The starting design is a 78-residue helical minibinder against a glutathione S-transferase N-terminal domain-containing protein from Alphaproteobacteria. All structures and binding effects here are computed, not measured in a laboratory.

Target: MIDLHYSATPNGQKIAIMLEEIGEPYRVIPYDIFDGDQLTAEFGRINPNHKLPAIVDQDPAEGGDPITVFESGAILQYLAEKSRRFLPASGAARAATLSWLTWQVAGLGPMGGQASHFLRYAPAGQDYAIDRYTKEVKRLLTVLENGWRRVPMSRATIIRSPTWRSGRAALPHS

Starting design: MEEMLEAYREFKEAMAELGLSPTDQFFFAIILVDFGPFVSADEMRELMRKDKRSDSDDPDEAAAEFFRDLAELLRRRR

Folding the sequences together gives this model.
């Protein structure tokens, strides 16, 4: 059983999608981040950064005490390793998947969040910030478009079994 | 959350029509969740319909065209 500490943001939604895809039993612990539900000392012991999502795995594959994971990228990697899906076990394919995962969590996600904030929530008169962040999001989309064409996803989709177990060509994590 | 998961399942079905494998459908969905704040449901449906009109038999080229069209849409939203 996975405890999913959740708010309805892109980062939280990714974890819900992942849990559904791998068929991992989970329960949702909802947070209202506009009410500051994540700022309590209790939640800080789960995630010292006081952000959603976070998980507590009550039934780790190796057994033993529950495992706490925070940061959406780390959670995705943890679940991929537990399920043996979506993340290649070794080699260039694993390196590529982790590169794109890191690109998403360090670039696309945060820059998209800033662009969204200045477009939707910030006071009027923020033209420089809006321009800066929307330009970066657009640049990241161009990187993704070019990378999708160059990443051997089409070759990976021809492979009928997950490459993760075989150690052969693997699907990049986008 | 249940509404989001239902949208995800509809999205998966649309991506399957483009010829994407289940793994690629998942990766594509993960990427697109980040664009939810910028794109309405109607705009997303239109982008998906345009990609179905692509002349490409290659699912990776169809996916790349979808991202190009999305980038163009975002470029025009100034």
């Amino acid at each position: 059983m996975i405890d999913l500490h959740y708010s309805a943001t892109p980062n939280g939604q990714k974890i819900a999608i992942m849990l559904e895809e791998i068929g991992e039993p989970y329960r949702v612990i909802p947070y209202d981040i506009f009410d500051g539900d994540q700022l309590t000392a209790e939640f800080g012991r789960i995630n010292p950064n006081h952000k959603l999502p976070a998980i507590v795995d009550q039934d780790p594959a190796e057994g033993g005490d529950p495992i706490t994971v925070f940061e959406s990228g780390a959670i995705l990697q943890y679940l991929a390793e537990k399920s043996r899906r979506f993340l290649p076990a070794s080699g260039a394919a694993r390196a590529a998947t982790l590169s794109w995962l890191t690109w998403q969590v360090a670039g696309l996600g945060p820059m998209g969040g800033q662009a969204s904030h200045f477009l939707r929530y910030a006071p009027a008169g923020q033209d420089y910030a809006i321009d800066r962040y929307t330009k970066e999001v657009k640049r990241l989309l161009t990187v993704l478009e070019n990378g999708w064409r160059r990443v051997p996803m089409s070759r990976a989709t021809i492979i009928r079994s997950p490459t993760w177990r075989s150690g052969r060509a693997a699907l990049p994590h986008s | 959350m249940e509404e989001m998961l239902e949208a995800y399942r509809e999205f998966k079905e649309a991506m399957a029509e483009l010829g994407l494998s289940p793994t690629d459908q998942f990766f594509f969905a993960i990427i697109l969740v980040d664009f939810g704040p910028f794109v309405s449901a109607d705009e997303m449906r239109e982008l998906m319909r345009k990609d179905k009109r692509s002349d490409s038999d290659d699912p990776d080229e169809a996916a790349a065209e979808f991202f190009r069209d999305l980038a163009e849409l975002l470029r025009r939203r100034r």

The binder's first helix lies against the target's Ile17 and Glu21. Its largely hydrophobic second helix runs from the target's Phe86 past Leu144 and Leu108 to Ala115, with the binder's Asp34 meeting Lys14 and Gln104 along the way. Its fourth helix follows the target from Trp148 to Lys138.

## Positions 31, 34 and 35

The first variant is I31K+D34R+F35Q. The binder's Ile31 rests on the target's Leu144, Asp34 pairs with Lys14 and hydrogen-bonds to Gln104, and Phe35 covers Leu108 and Leu141. Predicted binding is reduced, and no reliable arrangement of the complex emerges. Polar groups facing leucines and a positive charge facing Lys14 are both plausible causes.

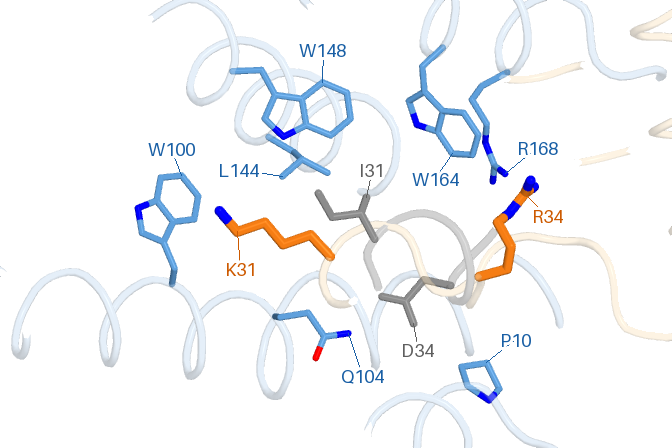
D34R and I31K near the target's Gln104, Leu144 and Trp148, with old side chains gray, new ones orange and target residues blue. These views use one predicted model apiece and draw its polar contacts as dashes; the description keeps to bonds found in a majority of the models.

## Positions 22 and 63

In P22E+A63V, the binder's Pro22 has no consistent partner, while Ala63 touches the target's Trp148. The pair is predicted to improve binding and is kept. Glu22 forms a salt bridge with the target's Arg85, and Val63 offers Trp148 more hydrophobic surface. Either could account for the gain.

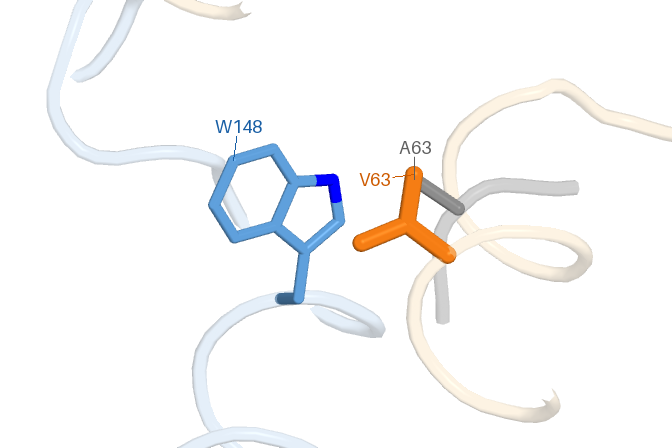
A63V beside the target's Trp148.

## Position 75

R75D replaces a binder arginine that began against the target's Lys138 but now makes no stable contact. The predicted effect is positive, and Asp75 is carried forward. It forms a salt bridge with Lys138, so the likely benefit is turning a repulsion into an attraction.

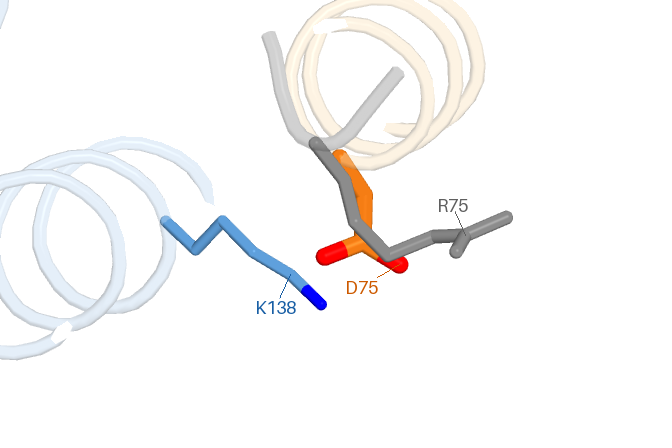
R75D beside the target's Lys138.

## Positions 8, 63 and 68

Next comes Y8E+V63L+R68K. The binder's Tyr8 lies on the target's Ile17 and hydrogen-bonds to Glu21, Val63 meets Trp148, and Arg68 pairs with Glu145. The calculation strongly disfavors this variant. Leu63 still reaches Trp148, but Glu8 brings a negative charge close to Glu21 and Lys68 fails to hold Glu145. Both electrostatic changes probably contribute.

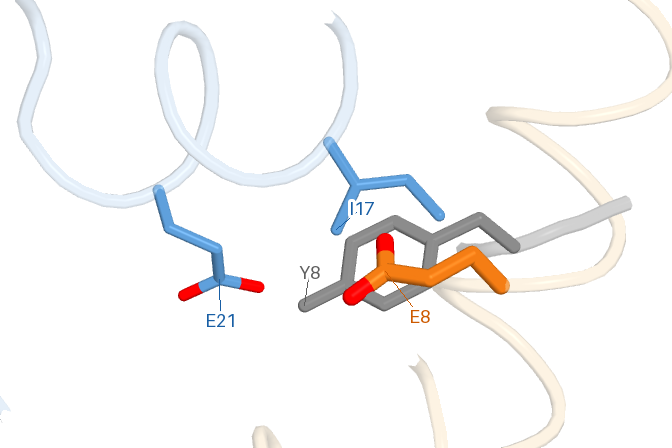
Y8E beside the target's Ile17 and Glu21.

## Positions 28, 60 and 78

F28Y+D60R+R78E alters the binder's Phe28, which grazes the target's Trp148; Asp60, which hydrogen-bonds to Trp148 and pairs with Arg155; and Arg78, which pairs with Asp131. Predicted binding falls sharply. The binder shifts, Tyr28 finds no lasting partner, Arg60 moves to the target's Met153, and Glu78 only brushes Leu119. Reversing charges that had complementary partners is the likeliest explanation.

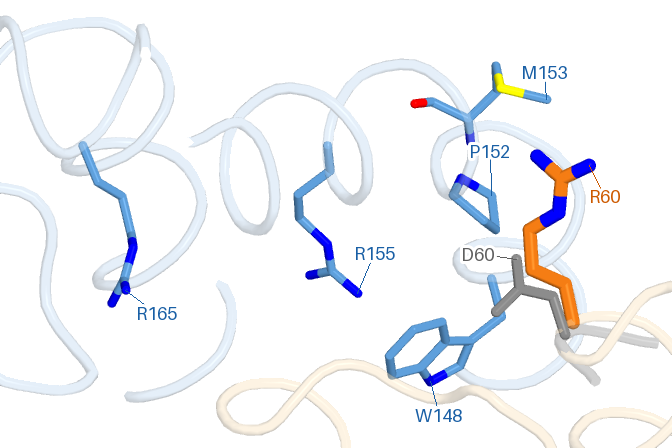
D60R among the target's Trp148, Met153 and Arg155.

## Positions 27 and 68

Before F27N+R68Q, the binder's Phe27 sits against the target's Phe86, Met153 and Ser154, and Arg68 bridges to Glu145. The replacements are expected to hurt. Asn27 hydrogen-bonds to the backbone of the target's Ile158 and Ile159, while Gln68 touches Glu145 without a charge. The new hydrogen bonds apparently do not repay the lost aromatic packing and ion pair.

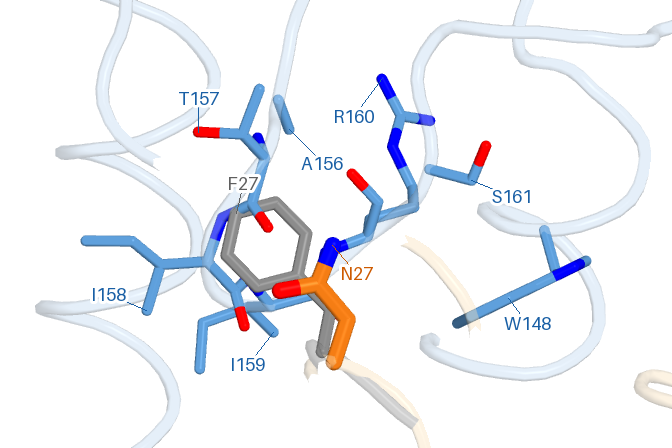
F27N near the target's Ile158, Ile159 and Arg160.

## Positions 59, 63 and 75

In P59F+V63S+D75E, the binder's Pro59 has no regular contact, Val63 leans on the target's Trp148, and Asp75 pairs with Lys138. The predicted effect is strongly negative. Phe59 reaches the target's Ile159 and Glu75 keeps the salt bridge, but the binder moves and its Phe27 leaves Phe86. A polar serine against Trp148, or losing proline's backbone constraint, may be responsible.

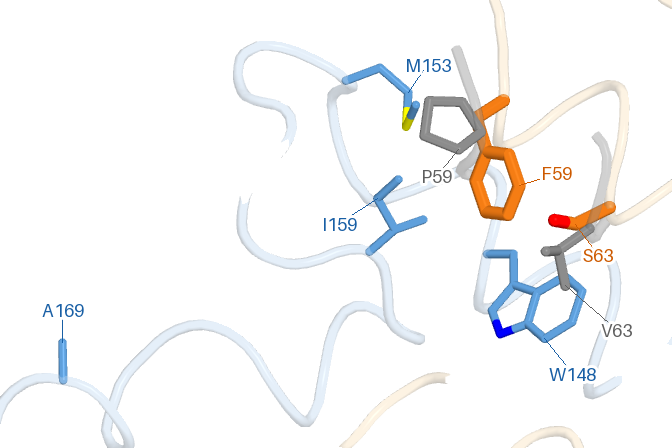
P59F and V63S with the target's Trp148 and Ile159.

## Positions 24 and 28

D24G+F28W changes the binder's Asp24, which touches the target's Trp148 and hydrogen-bonds to Ser154, and Phe28, which skims Trp148. This is predicted to impair binding substantially. Gly24 makes a backbone hydrogen bond with the target's Met153, and Trp28 contacts Leu144, Trp148 and Val151, yet the binder is displaced. The larger ring may wedge the surfaces apart, or glycine may loosen the helix.

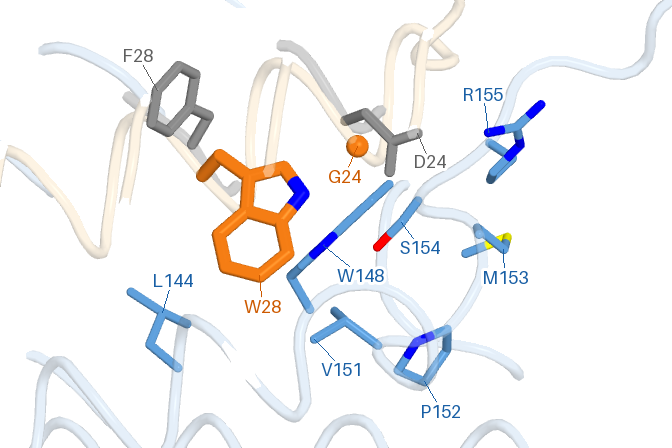
D24G and F28W near the target's Leu144, Trp148, Val151 and Met153.

## Positions 12 and 26

With K12R+F26H, the residues replaced are the binder's Lys12, paired with the target's Glu21, and Phe26, set among Ile17, Met18, Glu21 and Phe86. The calculation disfavors the pair. Arg12 preserves the salt bridge, whereas His26 loses Ile17. Suspicion falls on the smaller, more polar ring in this mostly hydrophobic site, though it is not tested alone.

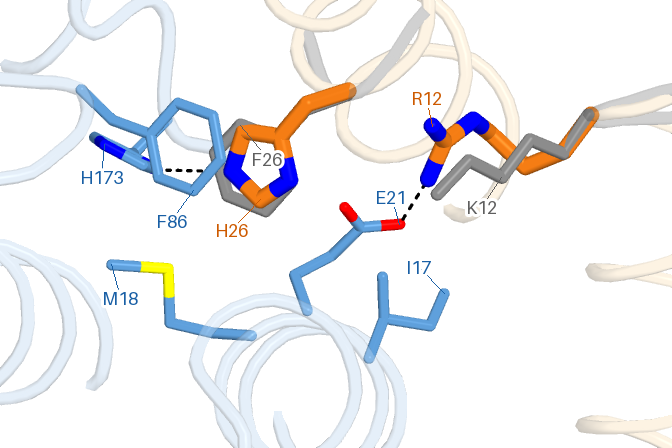
F26H and K12R with the target's Ile17, Met18, Glu21 and Phe86.

## Positions 24, 30 and 38

D24S+I30L+F38L spans the binder's second helix. Asp24 meets the target's Trp148 and Ser154, Ile30 lies on Lys14 and Ile17, and Phe38 covers Gly112, Ala115, Ser116 and Leu119. Predicted binding is improved, making this the best design so far. Leu30 additionally reaches the target's Leu76, while Ser24 and Leu38 touch less than their predecessors and the binder's Glu22 loses its salt bridge. A better fit at 30 is plausible, but the credit cannot be divided.

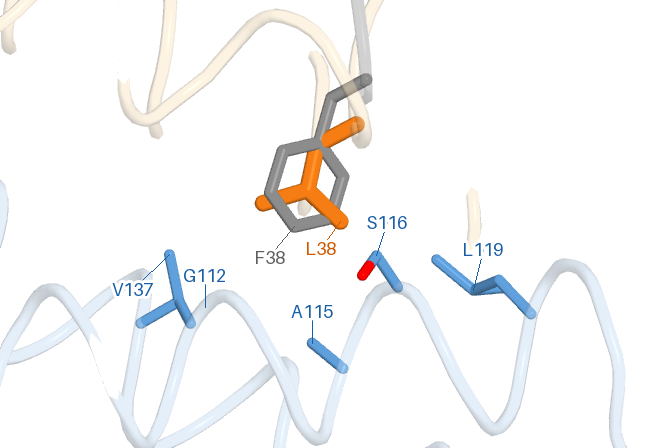
F38L beside the target's Gly112, Ala115, Ser116 and Leu119.

## Position 31

I31S replaces the binder isoleucine now nestled against the target's Leu144 and Trp148. It is expected to hurt considerably. Ser31 hardly reaches Leu144, and the binder resettles with its Phe35 on that leucine. Since this is the only replacement, it argues directly for hydrophobic bulk at 31.

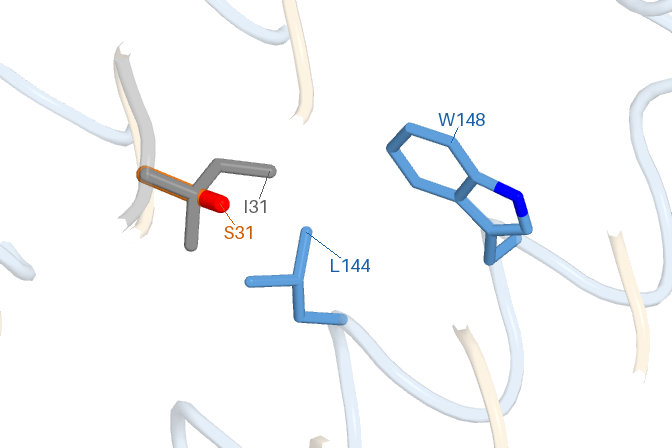
I31S beside the target's Leu144 and Trp148.

## Positions 34, 38 and 67

Ahead of D34F+L38F+F67H, the binder's Asp34 holds the target's Lys14 and Gln104, Leu38 touches Ala115 and Ser116, and Phe67 lies across Leu144, Glu145 and Trp148. Predicted binding is greatly reduced, with no dependable placement of the binder. Phe38 was accommodated earlier, so the likelier causes are removing Lys14's acidic partner and putting histidine on a hydrophobic patch.

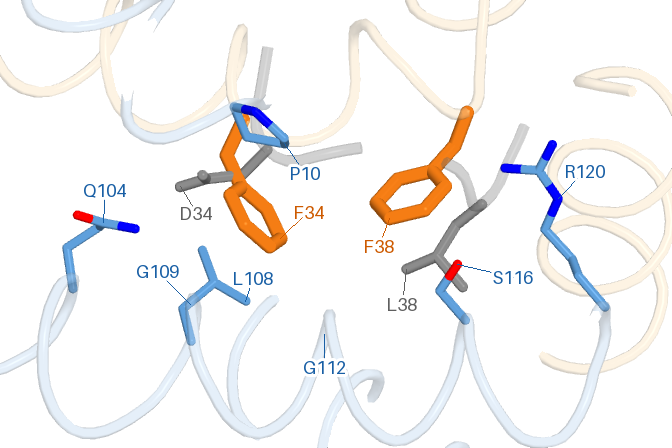
D34F and L38F near the target's Gln104, Leu108, Gly112 and Ser116.

## Positions 1, 30 and 60

In M1Q+L30V+D60F, the binder's Met1 spreads over the target's Tyr6, Ala16, Tyr26 and Val28, Leu30 reaches Lys14, Ile17 and Leu76, and Asp60 hydrogen-bonds to Trp148. The variant is heavily disfavored by the calculation. Gln1 retains only Tyr6, Val30 gives up Ile17 and Leu76, and Phe60 lies against Trp148 and Arg155. The lost hydrophobic packing probably outweighs anything the new ring adds.

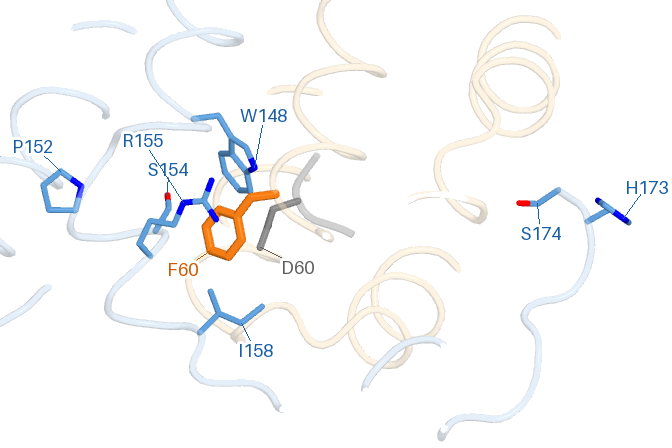
D60F with the target's Trp148, Pro152 and Arg155.

## Positions 35, 61 and 71

F35I+E61I+A71R replaces the binder's Phe35, on the target's Leu108 and Leu141; Glu61, paired with Arg149; and Ala71, on Leu141. The combination is expected to help, and it is adopted. In a shifted pose, Ile35 keeps Leu108 and Ile61 touches Arg149 without the salt bridge. Arg71 lies along the target's Lys138 and Leu141, hydrogen-bonds to Thr142 and pairs with Glu145. That network is an appealing explanation, although the isoleucines may contribute.

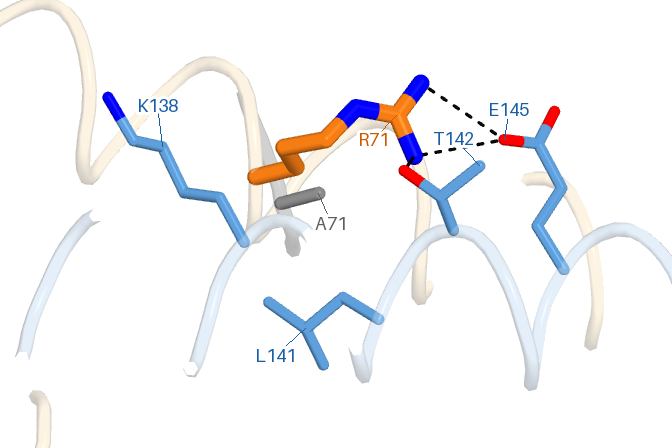
A71R with the target's Lys138, Leu141, Thr142 and Glu145.

## Position 71

R71H replaces the binder arginine engaging the target's Lys138, Leu141, Thr142 and Glu145. The predicted effect is large and negative. His71 still touches Lys138 and Leu141, but the hydrogen bond and salt bridge vanish and the binder shifts. Histidine seems to lack the reach and charge that make arginine fit.

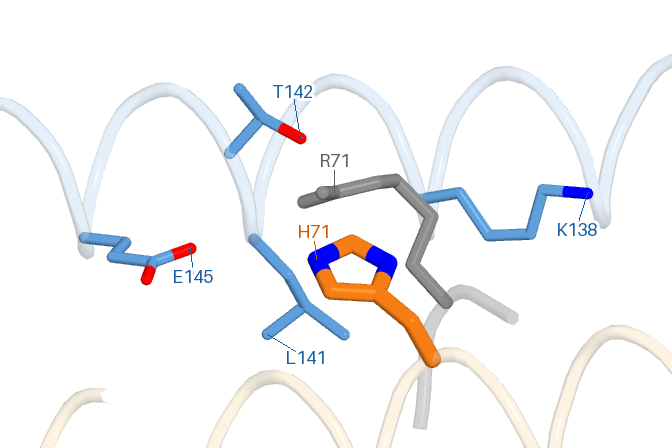
R71H with the target's Lys138, Leu141, Thr142 and Glu145.

## What this target wants

The overall best design carries P22E+D24S+I30L+F35I+F38L+E61I+A63V+A71R+R75D and is predicted to bind far better than the start, with a confidently modelled interface.

Final design: MEEMLEAYREFKEAMAELGLSETSQFFFALILVDIGPLVSADEMRELMRKDKRSDSDDPDIAVAEFFRDLRELLDRRR

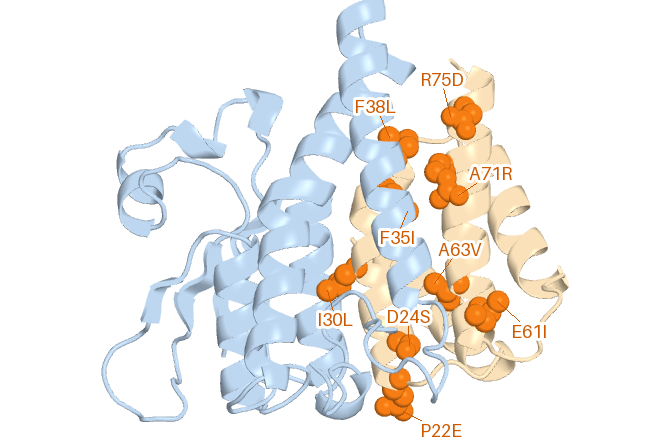
The whole final complex, with the target pale blue, the binder pale orange and side chains that differ from the start as orange spheres.

The predictions favor a hydrophobic center on the binder. Ile31 against the target's Leu144 has the most direct support. Evidence from combined replacements also favors Phe26 and Leu30 around the target's Ile17, Phe27 on Phe86, Val63 and Phe67 on Trp148, and Met1 near Tyr6.

Around that center, the predictions favor matched charges. Single replacements support the binder's Asp75 opposite the target's Lys138, and Arg71 reaching Thr142 and Glu145. Less directly, the results favor keeping Asp34 against the target's Lys14 and Gln104, Tyr8 and a basic residue at 12 beside Glu21, Arg68 near Glu145, and Arg78 at Asp131.

The calculations discourage small or polar side chains at the binder's core positions, and like charges facing each other. Extra bulk is no guarantee either: variants with tryptophan at 28 or phenylalanine at 59 or 60 make new contacts yet are predicted to bind much less well.